The surface this binder covers is a patch of helices and neighbouring loops on a DinB-like domain-containing protein from Bacteroidota, where aromatic and aliphatic side chains mix with polar ones. All structures and binding effects here are computed rather than measured, and could be mistaken.

The target sequence: MTEIEMLSKQTHDTYQWIYNLIDSIPEEKWNETPEVLESNVTWQVGHLIISIYYHSILVVKGHQKDVLKLVPIKKYSDLYTFYSSPRNSTGKFSLRELKNHLDIIVKKSIEIINSLAPEELKNELVPGKVEHPVAKTKFEAIDWNIKHTMWHCGQLASLKRILGNPYQFEIKKVEKM

The starting minibinder, 63 residues long: MVSIDEAAEAAAFFFLGRPGYPGLPEERTKRAQAILSRYAKETGLKSISDVVYDLLFGDDDDQ

This is the structural model for those sequences.
């Protein structure tokens, strides 16, 4: 297995975890924001759209004009930053829009990874106004994207647990014998 | 008055939650917001969001 094949497989498998998690959470609950987490499914999906674009697309091959025509990347950047308020970002996109944009982004991400020659993985990132805070090479950015995506899948799993079983903590009080 | 390097550090923290940004947790957020707000005013950008986008993503038509 080549390094490109390994990165492509790990990235694909990570994206499948996103879909497994969000598809298992009822759409009517995507905007529910449990106080203990201060997050919601809508925010997680919006954040993944913009972070996957930044870490696996923009810094690897530059802006992709075909993606920019279909996905309002600036609007995602405006709404789904690390310090954005998840409650203030609800209702800005329909769930259909979020899912469609996620599909476009994950497809482009895999396409870009598969387009790389193995020797390109050690190349520096596409230059920008600021340096990437984590990665220096294309390999490191793609690797970080995998890790960062799985980090948010963990947060989605926590959301799924709470939203799927709203009375789970009461089971121990009532049914403990 | 706000340098691009100072604004870039604040933008990376604001967007990505960069570890090592100086200050206490509550103080860091307020400082980053103040730096980005001032940079927006000095450069004619409309908001902190516009600064973050400009610095991290750039203008897709600026080539």
């Amino acid at each position: 297995m080549t390094e490109i094949e390994m990165l492509s497989k790990q990235t694909h498998d990570t994206y499948q975890w996103i879909y497994n998690l969000i598809d298992s959470i009822p759409e009517e609950k995507w905007n529910e924001t449990p106080e203990v987490l201060e997050s919601n499914v809508t925010w997680q999906v919006g954040h993944l759209i913009i972070s996957i674009y930044y870490h696996s697309i923009l810094v690897v091959k530059g802006h992709q004009k075909d993606v920019l025509k279909l996905v309002p990347i600036k609007k995602y950047s405006d709404l789904y930053t690390f310090y954005s308020s998840p409650r203030n970002s609800t209702g800005k996109f329909s769930l259909r829009e979020l899912k469609n944009h996620l599909d476009i982004i994950v497809k482009k991400s895999i396409e870009i990874i598969n387009s790389l020659a193995p020797e390109e993985l050690k190349n520096e990132l596409v230059p920008g106004k600021v340096e990437h805070p984590v990665a220096k090479t294309k390999f490191e950015a793609i690797d970080w994207n995998i890790k960062h995506t799985m980090w948010h899948c963990g947060q989605l799993a926590s959301l799924k647990r709470i939203l799927g079983n709203p009375y789970q903590f009461e089971i121990k009080k009532v049914e403990k014998m | 008055m706000v340098s691009i390097d100072e604004a870039a550090e604040a933008a990376a923290f604001f967007f990505l939650g960069r570890p090592g940004y100086p200050g206490l947790p509550e103080e860091r957020t307020k400082r980053a917001q103040a730096i980005l707000s001032r940079y927006a005013k000095e450069t004619g950008l409309k908001s902190i969001s516009d600064v973050v986008y400009d610095l991290l993503f750039g203008d897709d038509d600026d080539q």

Each mutant is compared with the reference, the best design up to that point, beginning with the starting minibinder.

## Positions 15, 18 and 55

In the binder's first helix, Phe15 lies against target Ile50 and Thr81, and its backbone hydrogen-bonds to target Phe82. Binder Leu55, in the third helix, meets target Val130, while loop residue Arg18 has no steady partner. Does predicted binding get worse or better with F15M, R18Y and L55G?

Much worse, most likely. The mutant has no reliable modelled placement on the target. Losing an aromatic ring and a leucine side chain may strip away hydrophobic contact, and glycine can also loosen a helix.

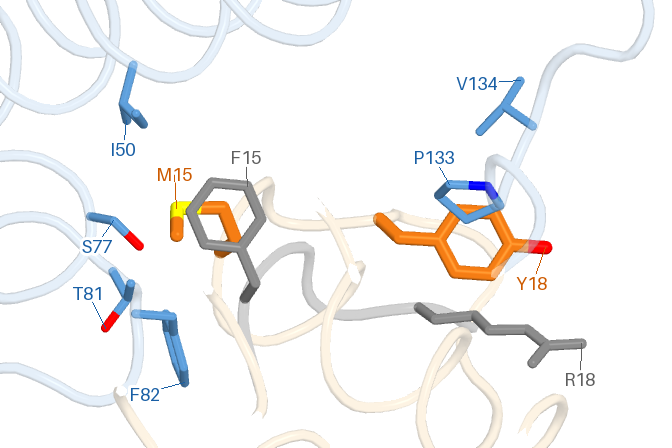
F15M and R18Y near target Ile50, Thr81, Phe82 and Pro133, with old side chains gray, new ones orange and target residues blue. Here and below, any dashes link polar atoms that lie close in one sampled model; the text counts only contacts that most of the models share.

## Positions 60 and 61

In the binder's tail, Asp60 touches target His63 and Asp61 makes no lasting contact. Would a D60S, D61E mutant outcompete the reference?

Plausibly not; the predictions are evenly matched. Neither new residue holds on to the target, which suggests that the His63 contact is worth little.

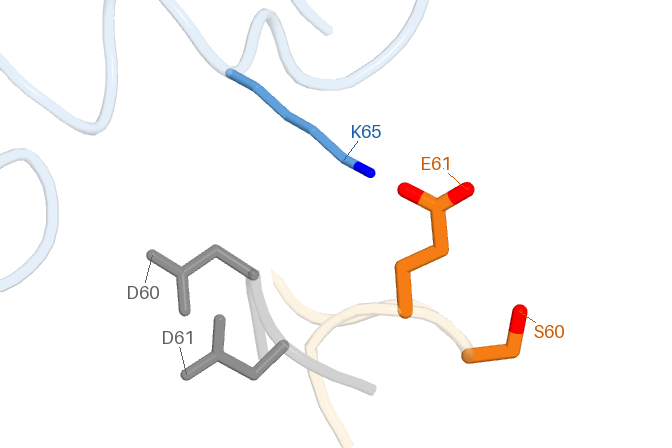
D60S and D61E near target Lys65, with the old binder overlaid on the new pose.

## Positions 13 and 16

Along the binder's first helix, Phe13 rests against target Tyr83 and Leu16 against target Pro133. Is binding better after F13Y and L16E, or not?

Better, by prediction, and this mutant becomes the reference. Binder Tyr13 contacts target Phe82 and Tyr83, hydrogen-bonding to the latter. Binder Glu16 forms hydrogen bonds with target His55, Trp144 and His148, whose ring nitrogens suit a carboxylate. Either substitution could account for the gain.

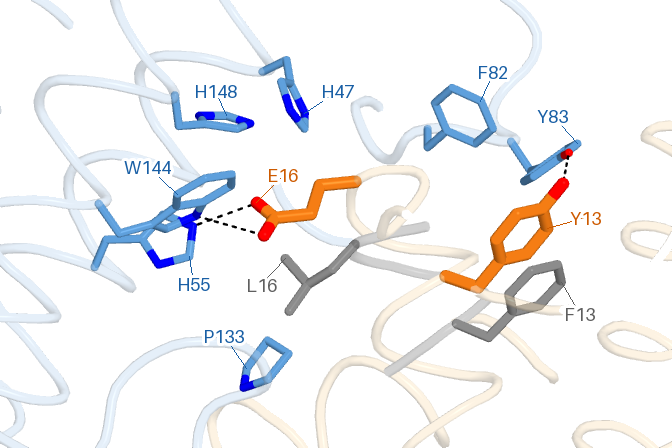
L16E and F13Y among target His55, Phe82, Tyr83, Trp144 and His148.

## Positions 15, 56 and 63

Binder Phe15 now sits against target Ile50, Ser51 and Tyr54. That tyrosine also meets Leu56 of the binder's third helix, while the binder's terminal Gln63 has no steady partner. Does the F15L, L56K, Q63Y mutant bind more tightly than the reference?

No; predicted binding is far weaker. Binder Leu15 reaches only target Thr81 and loses the backbone bond to Phe82. Binder Lys56 still meets target Tyr54, and binder Tyr63 finds target Lys65. Leucine probably cannot fill the ring's place, though a charge beside Tyr54 may hurt too.

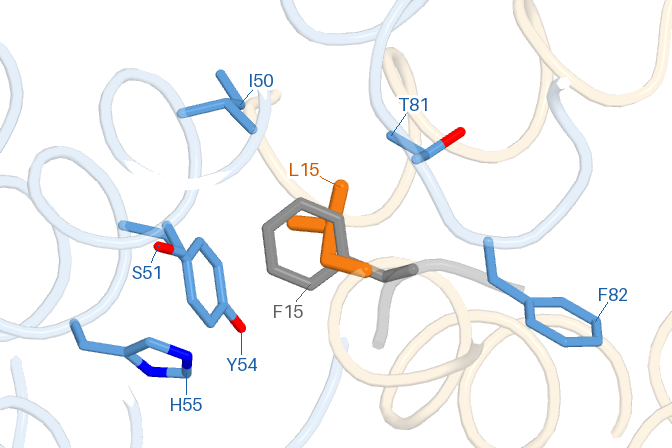
F15L beside target Ile50, Ser51, Tyr54 and Thr81.

## Positions 4, 55 and 63

Binder Ile4 and Leu55 approach target Val130 from the first and third helices, and binder Gln63 remains free. Do I4T, L55K and Q63R cost anything in binding?

Yes, a great deal is predicted to be lost, and no dependable pose emerges. Valine offers only a nonpolar surface, so giving it polar and charged neighbours is a plausible cause.

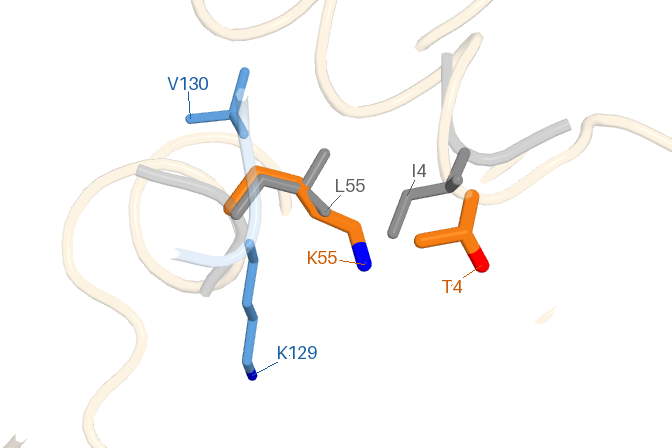
L55K and I4T near target Lys129 and Val130.

## Positions 12, 52 and 58

Ala12, in the binder's first helix, touches target Pro133. Neither Val52 in its third helix nor Gly58 just beyond has a steady contact. Does predicted binding get worse or better with A12F, V52I and G58L?

Better, most likely, and all three substitutions enter the reference. Binder Phe12 spans target Tyr54, Val130 and Pro133. Binder Ile52 only brushes target Ser77, Thr81 and Tyr83, as binder Leu58 does target Lys129. The ring's broader nonpolar contact is an appealing explanation, though untested alone. The gain comes despite lost hydrogen bonds, including that between the backbones of binder Phe15 and target Phe82.

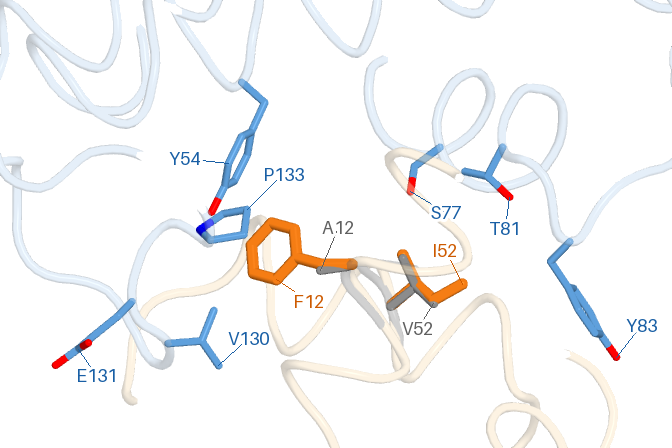
A12F and V52I with target Tyr54, Ser77, Thr81, Tyr83, Val130 and Pro133.

## Positions 22, 49 and 53

In the binder's third helix, Ser49 meets target Asp78, and Tyr53 lies along target Ile73 and Lys74. The binder's loop residue Pro22 has no regular partner. Would a P22Q, S49P, Y53F mutant outcompete the reference?

Yes, the prediction is that it would, so it takes over as the reference. Binder Pro49 touches target Tyr83 as well as Asp78, and binder Phe53 adds target Ser77. Binder Gln22 stays unengaged. Proline may steady the start of the helix, and both interface substitutions remove a hydroxyl that might be costly to bury.

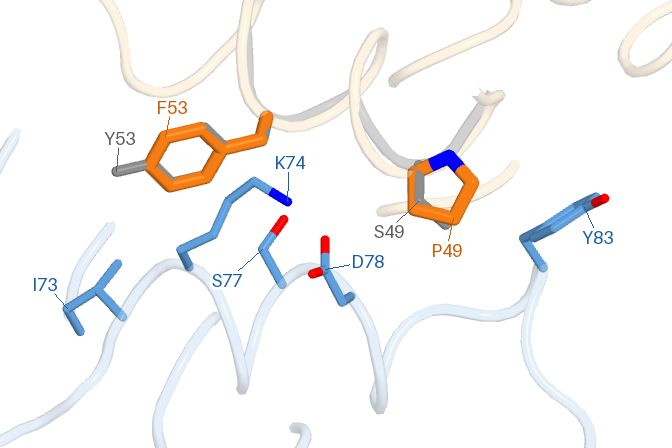
Y53F and S49P against target Ile73, Lys74, Ser77, Asp78 and Tyr83.

## Positions 14, 48 and 58

Binder Phe14, in the first helix, and Ile48, in the third, both lean on target Tyr83; Phe14 also shares a backbone hydrogen bond with target Phe82. Binder Leu58 grazes target Lys129. Is binding better after F14L, I48W and L58W, or not?

It is predicted to be much worse. Binder Trp58 gains contact with target Leu58, Gly128, Lys129 and His63. However, binder Leu14 only skims the target, Trp48 has no steady contact, and Gln33 and Pro49 lose their hold on target Tyr83. The added bulk may unseat that side of the binder.

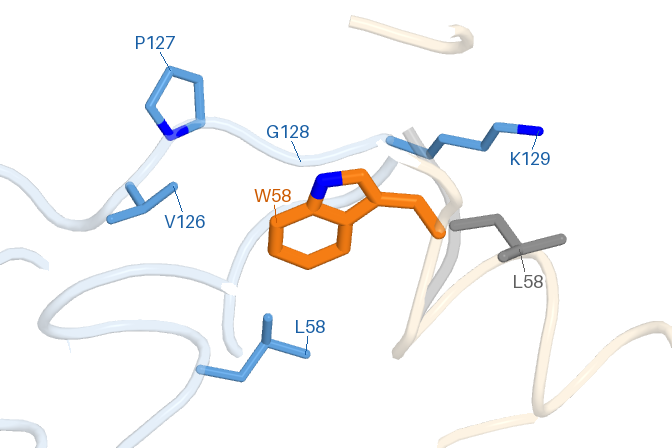
L58W beside target Leu58, Pro127, Gly128 and Lys129.

## Positions 14 and 33

Like binder Phe14, Gln33 in the binder's second helix contacts target Tyr83. Does the F14L, Q33K mutant bind more tightly than the reference?

No, predicted binding is essentially unchanged, and the reference stays. Both new side chains still meet target Tyr83, and the backbone bond to Phe82 survives. Leucine therefore seems adequate here, pointing to the tryptophans as the previous mutant's trouble.

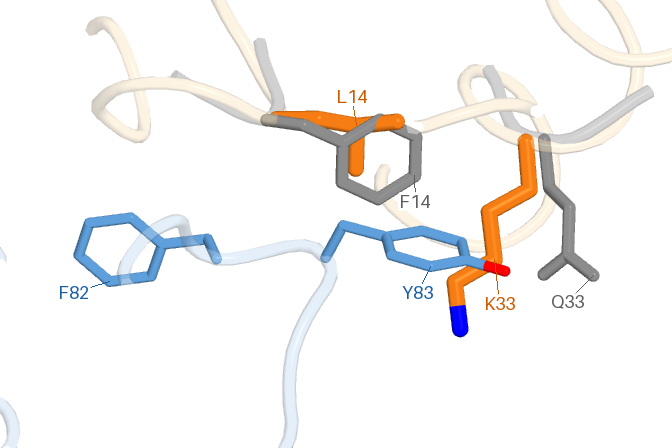
F14L and Q33K next to target Phe82 and Tyr83.

## Positions 15 and 56

Binder Phe15 covers target Ile50, Ser51 and Tyr54, and binder Leu56 also touches Tyr54. Do F15N and L56V cost anything in binding?

Yes, the predicted loss is large. Binder Val56 keeps its contact, but Asn15 has none that persists, and binder Glu16 loses its bond to target His55. Methionine, leucine and asparagine at binder position 15 have all accompanied steep losses, suggesting that the aromatic ring matters, although it is never replaced alone.

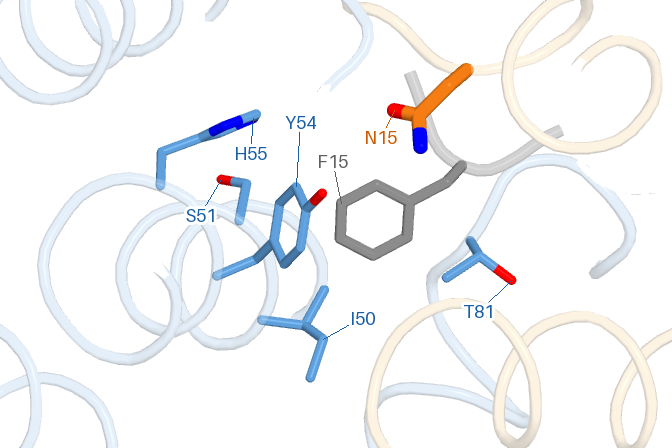
F15N near target Ile50, Ser51, Tyr54 and His55.

## Positions 14, 49 and 59

Binder Phe14 and Pro49 share target Tyr83, with Pro49 also meeting target Asp78. In the binder's tail, Asp59 skims target Pro127 and Lys129. Does predicted binding get worse or better with F14L, P49N and D59S?

Most likely neither. Binder Leu14 and Asn49 retain the old partners, and Ser59 stays just within reach of target Lys129. Proline is apparently not essential at binder position 49.

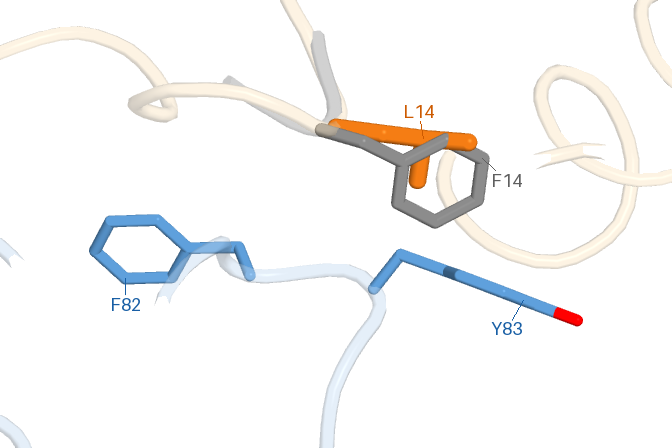
F14L beside target Phe82 and Tyr83.

## Positions 8 and 59

Ala8, in the binder's first helix, touches target Val130, while binder Asp59 sits at the fringe by target Pro127 and Lys129. Would an A8G, D59S mutant outcompete the reference?

Plausibly not; they look level in the prediction. Binder Gly8 hardly reaches target Val130, binder Ile4 slips off it, and Ser59 remains marginal. Binder Phe12 and Leu55 may cover the valine well enough.

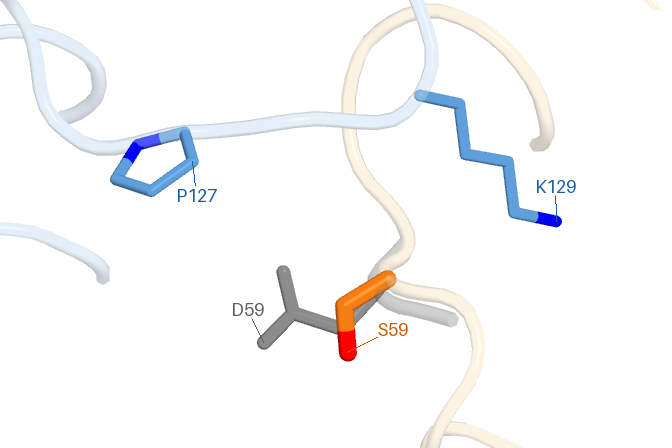
D59S near target Pro127 and Lys129.

## Positions 16, 33 and 48

Binder Glu16 hydrogen-bonds to target His55 and Trp144, while binder Gln33 and Ile48 flank target Tyr83. Is binding better after E16T, Q33M and I48D, or not?

It is far worse by prediction, with no trustworthy placement of the binder. Threonine may be too short for glutamate's bonds, and aspartate puts a charge where a nonpolar side chain meets an aromatic ring. Their separate effects are unknown.

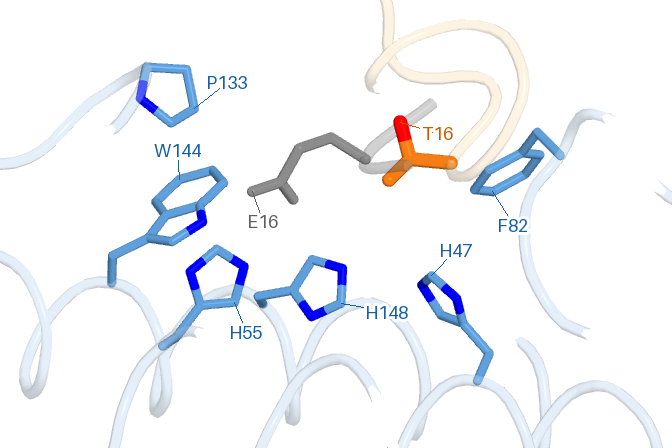
E16T near target His55, Trp144 and His148, with the mutant overlaid on the earlier design's pose.

## Positions 14, 20 and 57

Phe57, ending the binder's third helix, nestles among target Ile50, Tyr53, Tyr54, Leu58, His63 and Ile73. Binder loop residue Gly20 grazes target Trp151, and binder Phe14 adjoins target Phe82 and Tyr83. Does the F14L, G20W, F57Y mutant bind more tightly than the reference?

No; predicted binding is weaker. Binder Tyr57 stays in the pocket and hydrogen-bonds to the backbone of target Ile50, binder Trp20 reaches target Trp144, and binder Leu14 loses target Tyr83. Since F14L is tolerated elsewhere, the likelier causes are a hydroxyl in a largely nonpolar pocket or the loss of a flexible loop glycine.

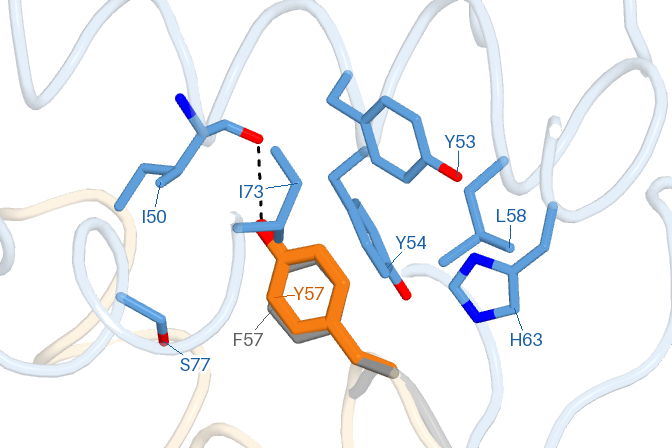
F57Y among target Ile50, Tyr53, Tyr54, Leu58, His63 and Ile73.

## Positions 16 and 58

Binder Glu16 bonds to target His55 and Trp144, and binder Leu58 lightly touches target Lys129. Do E16L and L58A cost anything in binding?

No; predicted binding holds, without displacing the reference. Binder Leu16 returns to target Pro133, and Ala58 has no steady partner. Nonpolar contact may make up for the hydrogen bonds, which cautions against crediting Glu16 alone for the earlier gain.

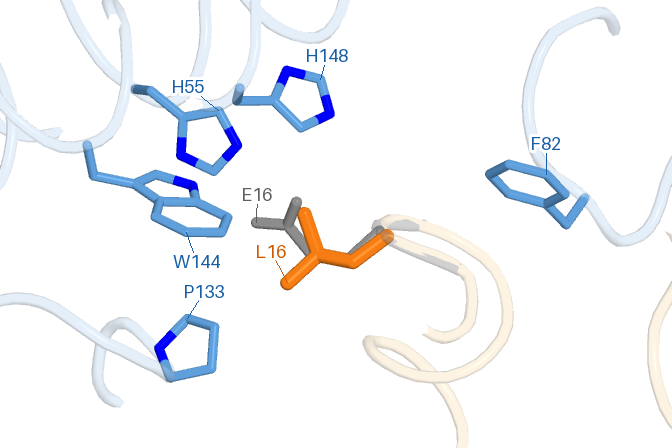
E16L with target His55, Pro133, Trp144 and His148.

## Positions 14 and 55

Binder Phe14 lies by target Phe82 and Tyr83, and binder Leu55 against target Val130. Does predicted binding get worse or better with F14R and L55F?

Much worse, most likely. Binder Arg14 keeps its partners and adds hydrogen bonds, while binder Phe55 reaches both target Lys129 and Val130, so the contacts do not explain the loss. Still, glycine, lysine and phenylalanine at binder position 55 all appear in far poorer mutants, hinting that leucine fits particularly well.

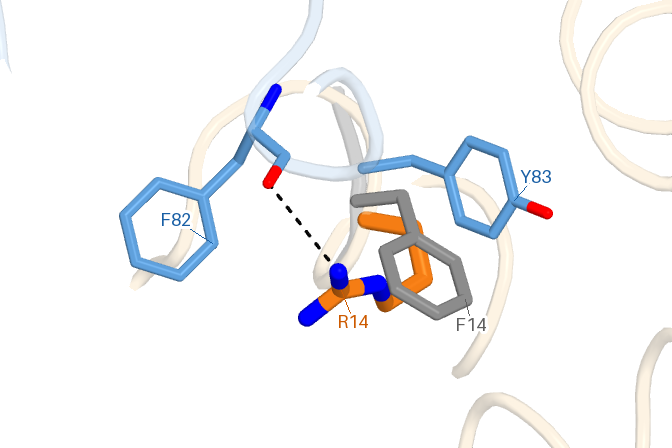
F14R beside target Phe82 and Tyr83.

## The overall best design

The best design carries A12F, F13Y, L16E, P22Q, S49P, V52I, Y53F and G58L. It is predicted to bind far better than the starting minibinder, with a confidently modelled interface.

Its sequence: MVSIDEAAEAAFYFFEGRPGYQGLPEERTKRAQAILSRYAKETGLKSIPDVIFDLLFLDDDDQ

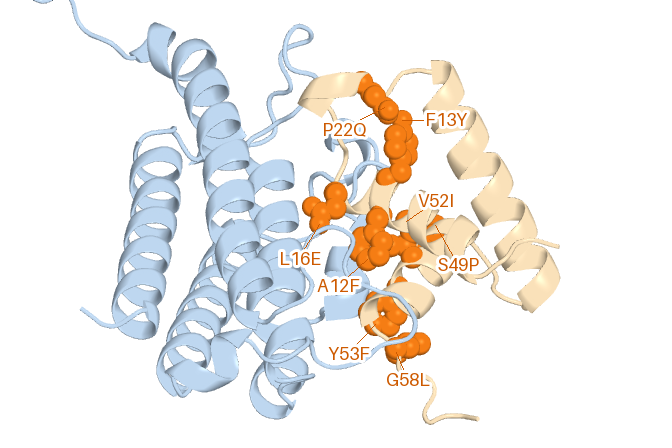
The final complex, with the target pale blue, the binder pale orange and side chains that differ from the start as orange spheres.

## What this target wants

The predictions favor a largely hydrophobic face, although no substitution is tested alone. Phenylalanines suit binder position 15 against target Ile50 and Tyr54, position 57 in the neighbouring pocket, position 12 across target Tyr54, Val130 and Pro133, and position 53 along target Ile73 and Lys74. Medium aliphatic side chains suit binder position 55 at target Val130, position 56 at target Tyr54 and position 48 at target Tyr83.

The best model also keeps a backbone bond from binder position 14 to target Phe82, and salt bridges from binder Asp50 and Asp54 to target Lys74 and Lys129, though these aspartates are never varied. Binder position 14 accepts phenylalanine or leucine, position 16 glutamate or leucine, and position 49 proline or asparagine, while tail positions 59 to 61 seem forgiving.

The predictions argue against shrinking binder Phe15, replacing Leu55, putting bulk or charge at position 48, and possibly adding a hydroxyl to Phe57. Extra contacts alone are no promise of better predicted binding.